Student: Which surface of the murein DD-endopeptidase MepH does this 88-residue minibinder cover?

Target sequence: MKIPLTLSVLLLLSACSAAPNREYTASDDRMNDLVMYTVSLADTPYRYGGNSANGGFDCSGFVDHVYRHSLGITLPRTSREISRVGTPVSVDELSPGDLVFYNTQHAAYSHVGIYVGDGKFVHSPKTGESVRTEQMQMRYWKTRYNGARRIHRTLQ

Starting binder: MSEPLRLLLEFKKKLIELEKEEEKDPNSEKVKKLTKEFIEIHKKLMSMIGVEIDSEEKAERFMEIFIKNLPIFIQNIAAADARKRRAQ

The two are predicted to dock like this:
């Protein structure tokens, strides 16, 4: 899908007028809002120890930020700790918003991302890179896959 | 039909219409009108998901990302709506 020239001009105008004000509401469909927010953070720089959009994210800081922003849920600080929260999910039962785990550092559950549908996940990968989408079936990710977790919402 | 799905389908429809009219005449009054309407739908979507826009660069990138992933967003929400209807 290409971006028309006129649309590029309008994106500049949209930036000047955008003033998001979000009140958190309980909804069973909030996971799709979470996924759209997740994707919107693309190109945010990786930052070791980072957990904010302005300062950048490491992998677990990214996931925690998204869950706090969209659902008001605070997750543990490390990927390994997060891998013990919620309930396990098989790969064929993945739903948007589920957490996916990888062995990228010679330790199981050393890396975490957010499943966004269509066999894709979003993560903050490593120093020198930025938040981006990956295909789970790509050989690098497929061979490192450790499993998935579903985080359960508490309705208020 | 849920409000997020309605907004996403409206966004898609407006994008297609805008691209078609821009190909005819990118400076027409119709293109200017469609463009304003498209921006308003995009603002509603940004507000719905709580995206904070603090620069023109971020706004442009977010729009590009949203357009690129629009099929995934629509598919996810339509599937969720269908599950809701079957559970009722």
């Amino acid at each position: 899908m290409k971006i028309p020239l006129t649309l590029s001009v309008l994106l500049l105008l949209s930036a000047c007028s955008a003033a998001p004000n979000r009140e958190y509401t309980a909804s069973d469909d909030r996971m799709n809002d979470l996924v759209m927010y997740t994707v919107s953070l693309a190109d945010t720089p990786y930052r070791y120890g980072g957990n904010s959009a302005n300062g950048g994210f490491d992998c677990s800081g990214f996931v925690d930020h998204v869950y706090r922003h969209s659902l008001g849920i605070t997750l543990p600080r490390t990927s390994r700790e997060i891998s013990r929260v919620g309930t396990p999910v098989s790969v064929d039962e993945l739903s948007p918003g589920d957490l996916v785990f990888y062995n990228t550092q010679h330790a199981a559950y050393s890396h975490v991302g957010i499943y966004v549908g269509d066999g894709k996940f979003v993560h903050s990968p490593k120093t020198g890179e930025s938040v981006r989408t990956e295909q789970m079936q790509m050989r690098y990710w497929k061979t490192r896959y450790n499993g998935a977790r579903r985080i359960h919402r508490t309705l208020q | 039909m849920s409000e997020p799905l309605r907004l996403l389908l409206e966004f898609k429809k407006k994008l297609i219409e805008l691209e078609k009219e821009e190909e005819k005449d990118p400076n027409s009054e119709k293109v200017k009108k469609l463009t304003k309407e498209f921006i308003e739908i995009h603002k509603k979507l940004m507000s719905m998901i709580g995206v904070e826009i603090d620069s023109e660069e971020k706004a442009e990138r977010f729009m590009e990302i949203f357009i690129k992933n629009l099929p995934i967003f629509i598919q996810n929400i339509a599937a969720a709506d269908a599950r809701k209807r079957r559970a009722q």

Tutor: Mainly the helices and loops near the target's N-terminus, plus a neighbouring strand. All the structures and binding effects here come from computational prediction, not from laboratory measurement.

Student: What does the first trial, p.Thr35Glu + p.Ile39Ala in the binder's helix 2, do?

Tutor: The predicted effect is positive, making this the working design. The start has no reliable placement, whereas Ala39 now rests against target Leu10. Glu35 makes no lasting contact, and neither mutation can be credited alone.

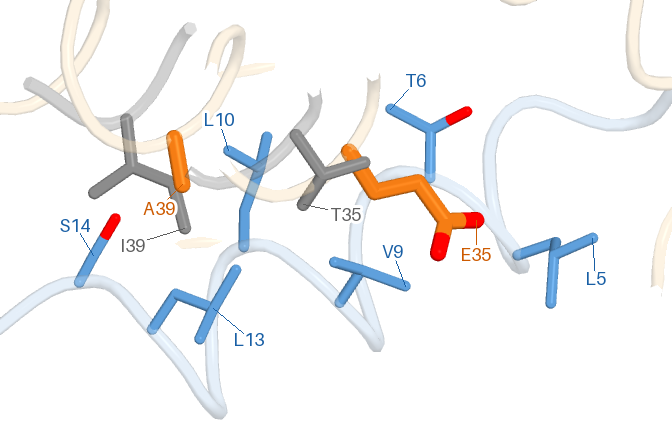
Mutations p.Thr35Glu + p.Ile39Ala, with old side chains gray, new ones orange, and target residues including Val9 and Leu10 blue. In every panel, a dashed line is a polar contact in that particular model; the text follows the consensus of the predictions, so the two can differ.

Student: And p.Ile49Met + p.Asn76Asp?

Tutor: It is predicted to bind far worse. Ile49 in helix 2 packs against target Asp33 and Met36, while Asn76 in helix 3 meets target Pro96 and hydrogen-bonds to the target's Val116 backbone. The variant has no dependable pose, perhaps because aspartate lacks asparagine's hydrogen-bond donor.

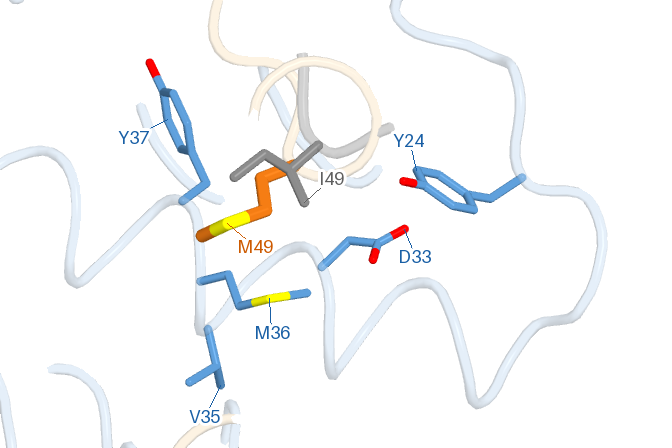
Mutation p.Ile49Met, overlaid on the earlier pose, with target Asp33 and Met36.

Student: What about p.Phe38Gln + p.Val51Asp?

Tutor: The pair is predicted to be tolerated, but the working design stays. Position 38 has no stable contact either way. In the binder's loop, Val51 grazes target Tyr37 and Ser40; Asp51 packs against the first and hydrogen-bonds to the second. The shifted pose gains other contacts but separates binder Phe66 from target Met36, possibly an even trade.

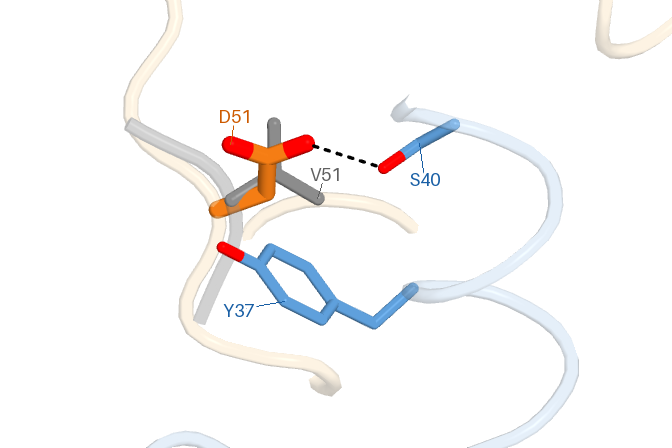
Mutation p.Val51Asp with target Tyr37 and Ser40.

Student: In the same loop, p.Gly50Tyr + p.Glu52Ser?

Tutor: That is inferior by the score. Gly50's backbone hydrogen-bonds to target His69 and Glu52 brushes target Ser17, but the variant's placement is uncertain. The loop may need glycine's flexibility.

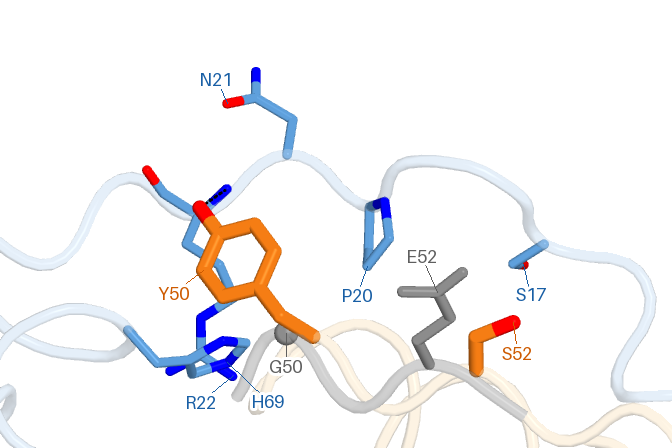
Mutations p.Gly50Tyr + p.Glu52Ser with target Ser17 and His69.

Student: How does p.Arg61Met + p.Ile65Trp fare in helix 3?

Tutor: It comes out far behind in the prediction. Arg61 lies against target Asp43, and Ile65 against target Val39 and Ala42. No convincing pose remains; tryptophan may be too bulky, or the lost charge may matter.

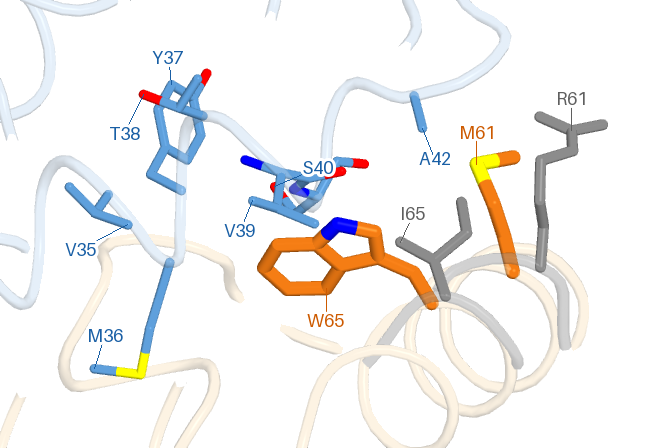
Mutations p.Arg61Met + p.Ile65Trp, overlaid on the earlier pose, with target Val39 and Ala42.

Student: And p.Glu35Gln + p.Asn76Trp?

Tutor: The predicted effect is strongly negative, with no reliable pose. Glu35 has no steady partner, so suspicion falls on losing Asn76's hydrogen bond to target Val116, though neither Asn76 mutation is tested alone.

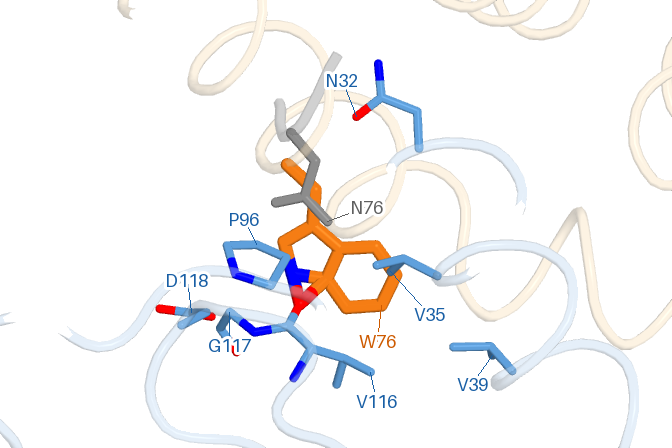
Mutation p.Asn76Trp with target Pro96 and Val116.

Student: What follows from p.Phe62Ser + p.Phe73Trp?

Tutor: It is predicted to bind worse. In helix 3, Phe62 leans on target Ser40, and Phe73 covers target Met36 and Val39. Shrinking one and enlarging the other leaves the placement unresolved, plausibly by spoiling that fit.

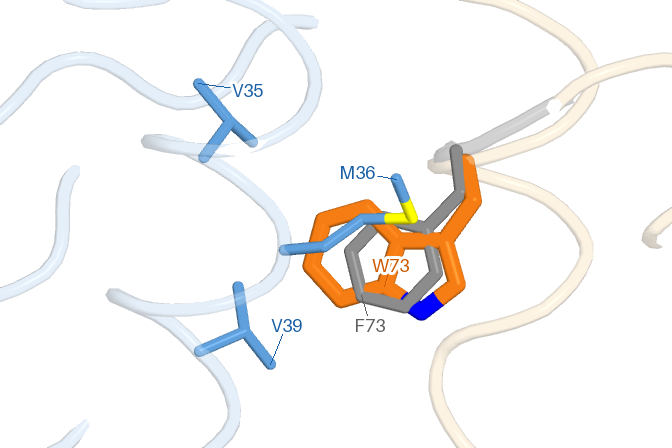
Mutation p.Phe73Trp, overlaid on the earlier pose, with target Met36 and Val39.

Student: What about p.Ala39Ile + p.Ile77Tyr?

Tutor: It comes out far ahead in the prediction and becomes the working design. In helix 3, Ile77 meets only target Asn32. Tyr77 also packs against target Met36 and hydrogen-bonds to both backbone and side chain of target Asp33, a mixed patch that seems suited to a ring bearing a hydroxyl. The restored Ile39 gives up target Leu10.

The pose shifts too: binder Phe38, Met46 and Ile49 gain target Ile3, Met36 and Tyr37 respectively, while binder Phe62 loosens from target Ser40 and binder Lys84 loses its salt bridge to target Asp29.

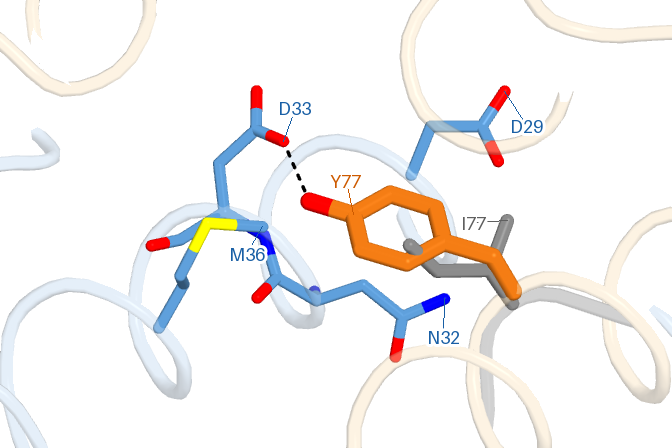
Mutation p.Ile77Tyr, with the old binder overlaid on the new pose, and target Asn32, Asp33 and Met36.

Student: From there, p.Phe62Leu + p.Ala79Pro?

Tutor: It is about level by the score and is not kept. Leu62 sits more firmly on target Ser40, while Pro79 loses alanine's light touch on target Ala19 and Pro20. The shifted pose sheds other contacts, so the tie is not readily explained.

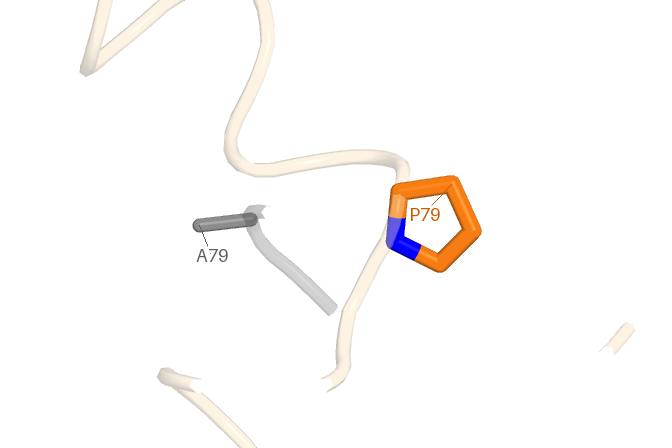
Mutation p.Ala79Pro in the new pose, with no target residue near enough to draw.

Student: And p.Glu19Val + p.Phe73Glu?

Tutor: That is predicted to be severely damaging. Glu19 in helix 1 lies against target Leu5 and Val9, and Phe73 against target Met36 and Val39. The variant lacks a trustworthy pose, perhaps because burying a charge on that hydrophobic patch is costly.

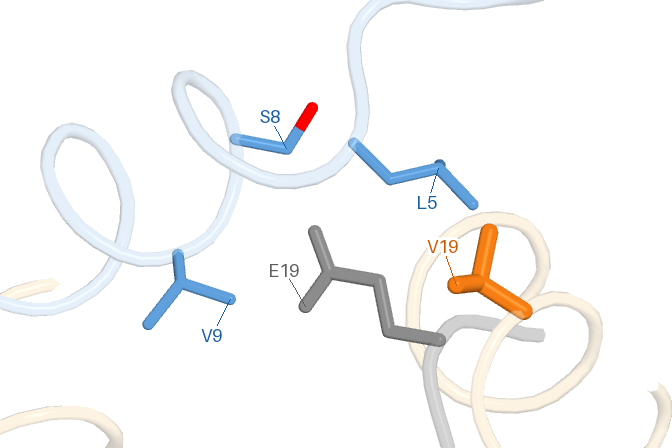
Mutation p.Glu19Val, overlaid on the earlier pose, with target Leu5 and Val9.

Student: How about p.Glu56Val + p.Tyr77His?

Tutor: It is far inferior by the score and docks differently. Glu56 skims target Met1, whereas Val56 meets target Ser8 and Val9. His77 keeps the packing on target Asn32 and Met36 but not the hydrogen bonds to target Asp33, suggesting that tyrosine's hydroxyl matters.

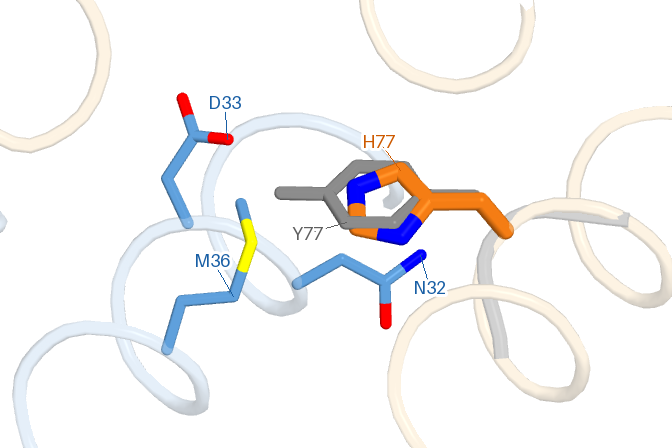
Mutation p.Tyr77His in the new pose, with target Asn32, Asp33 and Met36.

Student: What does p.Leu70Tyr + p.Phe73His do?

Tutor: The predicted effect is roughly neutral, so the working design stands. Tyr70 grazes target Ser14, where leucine has no steady contact. Despite a shifted pose, His73 still covers target Met36 and Val39, so a modest-sized ring may suffice.

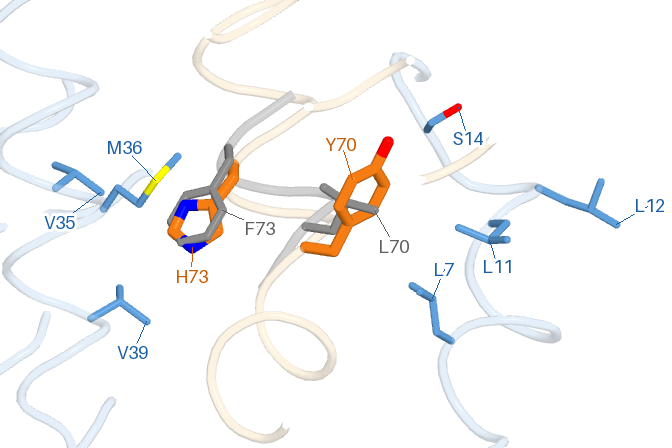
Mutations p.Leu70Tyr + p.Phe73His with target Ser14, Met36 and Val39.

Student: And p.Val51Lys + p.Glu56Trp?

Tutor: It roughly ties in the prediction and is set aside. Lys51 retains valine's contact with target Tyr37, adding packing on target Ser40 and a hydrogen bond to its backbone. Trp56 trades target Met1 for Leu12. Losses in the shifted pose, including binder Ile65 on target Val39, may offset these gains.

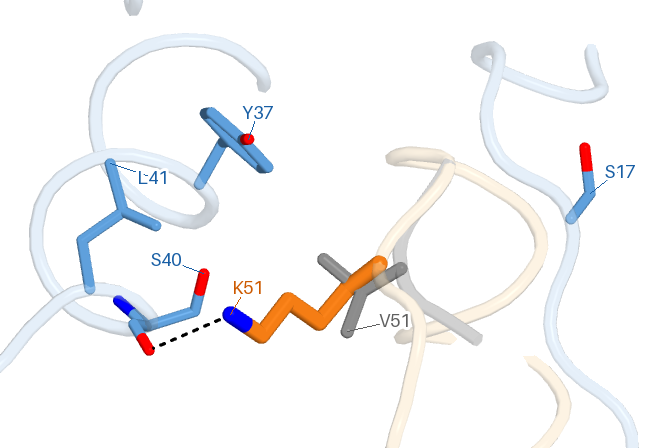
Mutation p.Val51Lys in the new pose, with target Tyr37 and Ser40.

Student: What about p.Arg61Lys + p.Arg83Ile?

Tutor: It is predicted to bind much worse. Lys61 loses arginine's faint contacts with target Ser40 and Ala42. Arg83, late in helix 3, packs against target Tyr24 and like-charged Arg22 and forms a salt bridge with target Asp28. In a different pose, Ile83 instead meets target Pro45, Asn54 and Gly55, so the bridge may help position the helix.

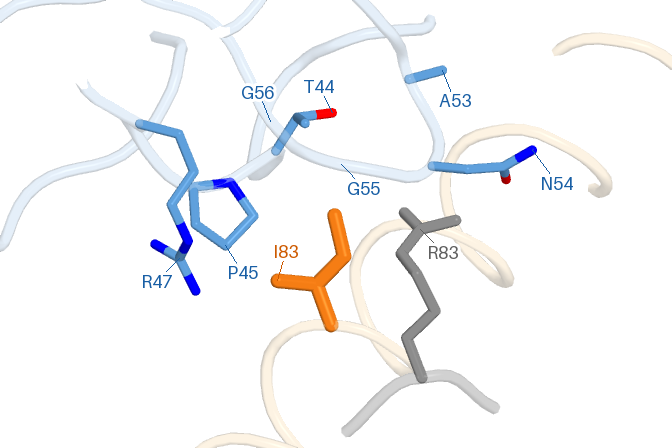
Mutation p.Arg83Ile in the new pose, with target Pro45, Asn54 and Gly55.

Student: And p.Met63Trp + p.Arg86Tyr?

Tutor: This comes out behind in the prediction. Position 63 swaps a glancing contact with target Ile3 for packing on target Met1; position 86 goes from brushing target Asn21 and Arg22 to resting on target Ala19 and Pro20. The pose shifts, and binder Phe38 and Glu60 lose target Ile3 and Met1, which may cost more than the rings add.

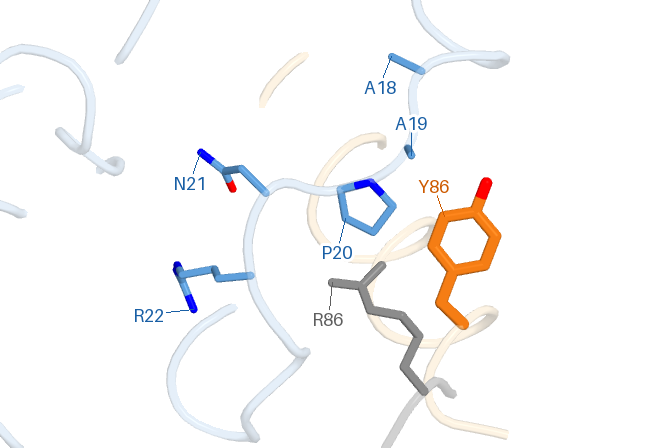
Mutation p.Arg86Tyr with target Ala19 and Pro20.

Student: How does p.Ile49Phe + p.Arg61His compare?

Tutor: The predicted effect is strongly negative. His61 gains packing and a hydrogen bond with target Asp43. Phe49 keeps target Asp33 and Met36 but loses target Tyr37 and the backbone hydrogen bond to target His69, while nearby binder Met46 and Val51 lose their packing. As with methionine earlier, isoleucine's branched shape may be hard to replace.

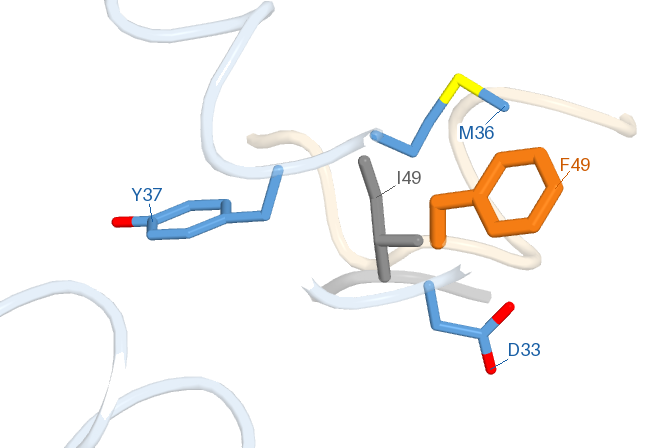
Mutation p.Ile49Phe with target Asp33, Met36 and Tyr37.

Student: What of p.Lys58Glu + p.Ile65Thr?

Tutor: The pair is predicted to be tolerated, though not carried forward. Position 58 has no lasting contact either way. The smaller Thr65 only skims target Val39 and Ala42, while binder Phe62 settles against target Ser40, possibly compensating.

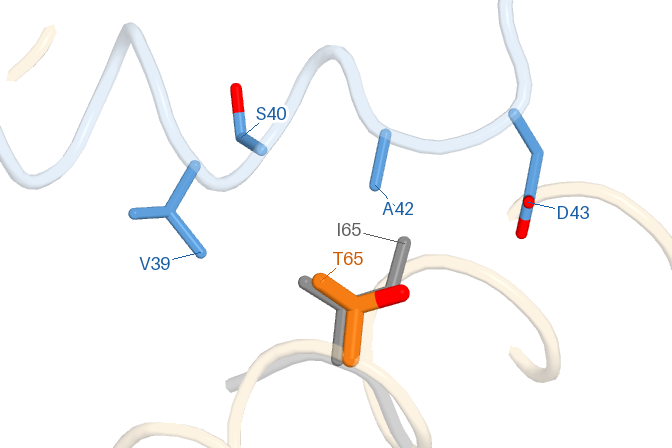
Mutation p.Ile65Thr with target Val39 and Ala42.

Student: And p.Leu15Tyr + p.Ala79Leu?

Tutor: It is about equal by the score, leaving the working design unchanged. The larger side chains firm up light contacts, Tyr15 in helix 1 with target Leu5 and Leu79 with target Ala19, without evident benefit.

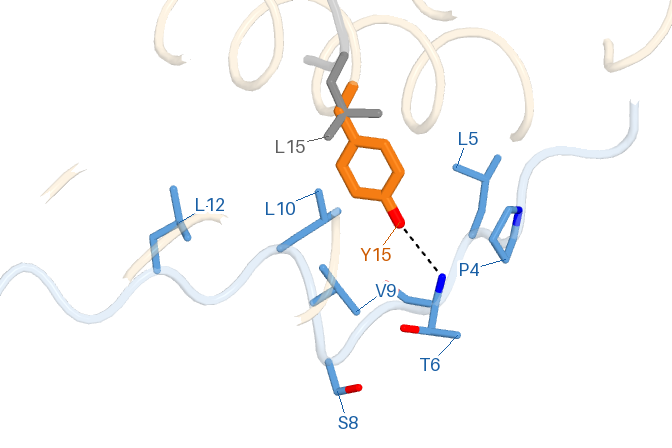
Mutation p.Leu15Tyr with target Leu5 and Ser8.

Student: Which design is best overall?

Tutor: The one carrying p.Thr35Glu + p.Ile77Tyr relative to the start. It is predicted to bind far better, with a confidently modelled interface.

Its sequence: MSEPLRLLLEFKKKLIELEKEEEKDPNSEKVKKLEKEFIEIHKKLMSMIGVEIDSEEKAERFMEIFIKNLPIFIQNYAAADARKRRAQ

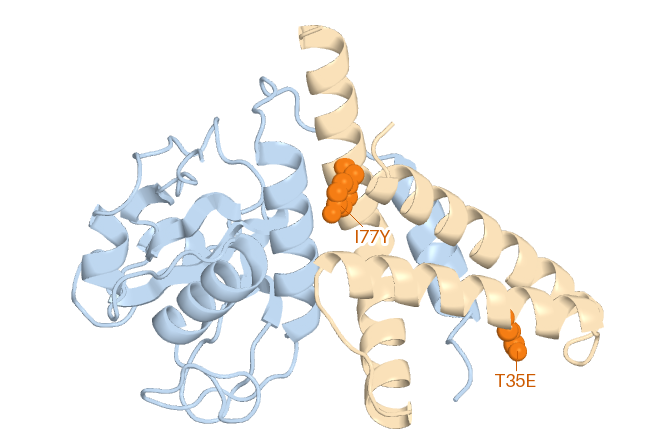
The final complex, target pale blue and binder pale orange, with side chains differing from the start as orange spheres.

Student: So what does this target want from a binder?

Tutor: Since the mutations come in pairs, individual roles are inferred. The predictions favor hydrophobic cover over target Met36, Tyr37 and Val39, supplied by the binder's branched Ile49, a modest ring at 73 and a compact side chain at 65. They also favor polar anchors: binder Tyr77 to target Asp33, binder Asn76 to the target's Val116 backbone, and binder Arg83 to target Asp28, with Gly50 kept in the binder's loop. They argue against tryptophan at binder positions 65, 73 or 76, negative charge at 73 or 76, and trading those anchors for extra packing elsewhere.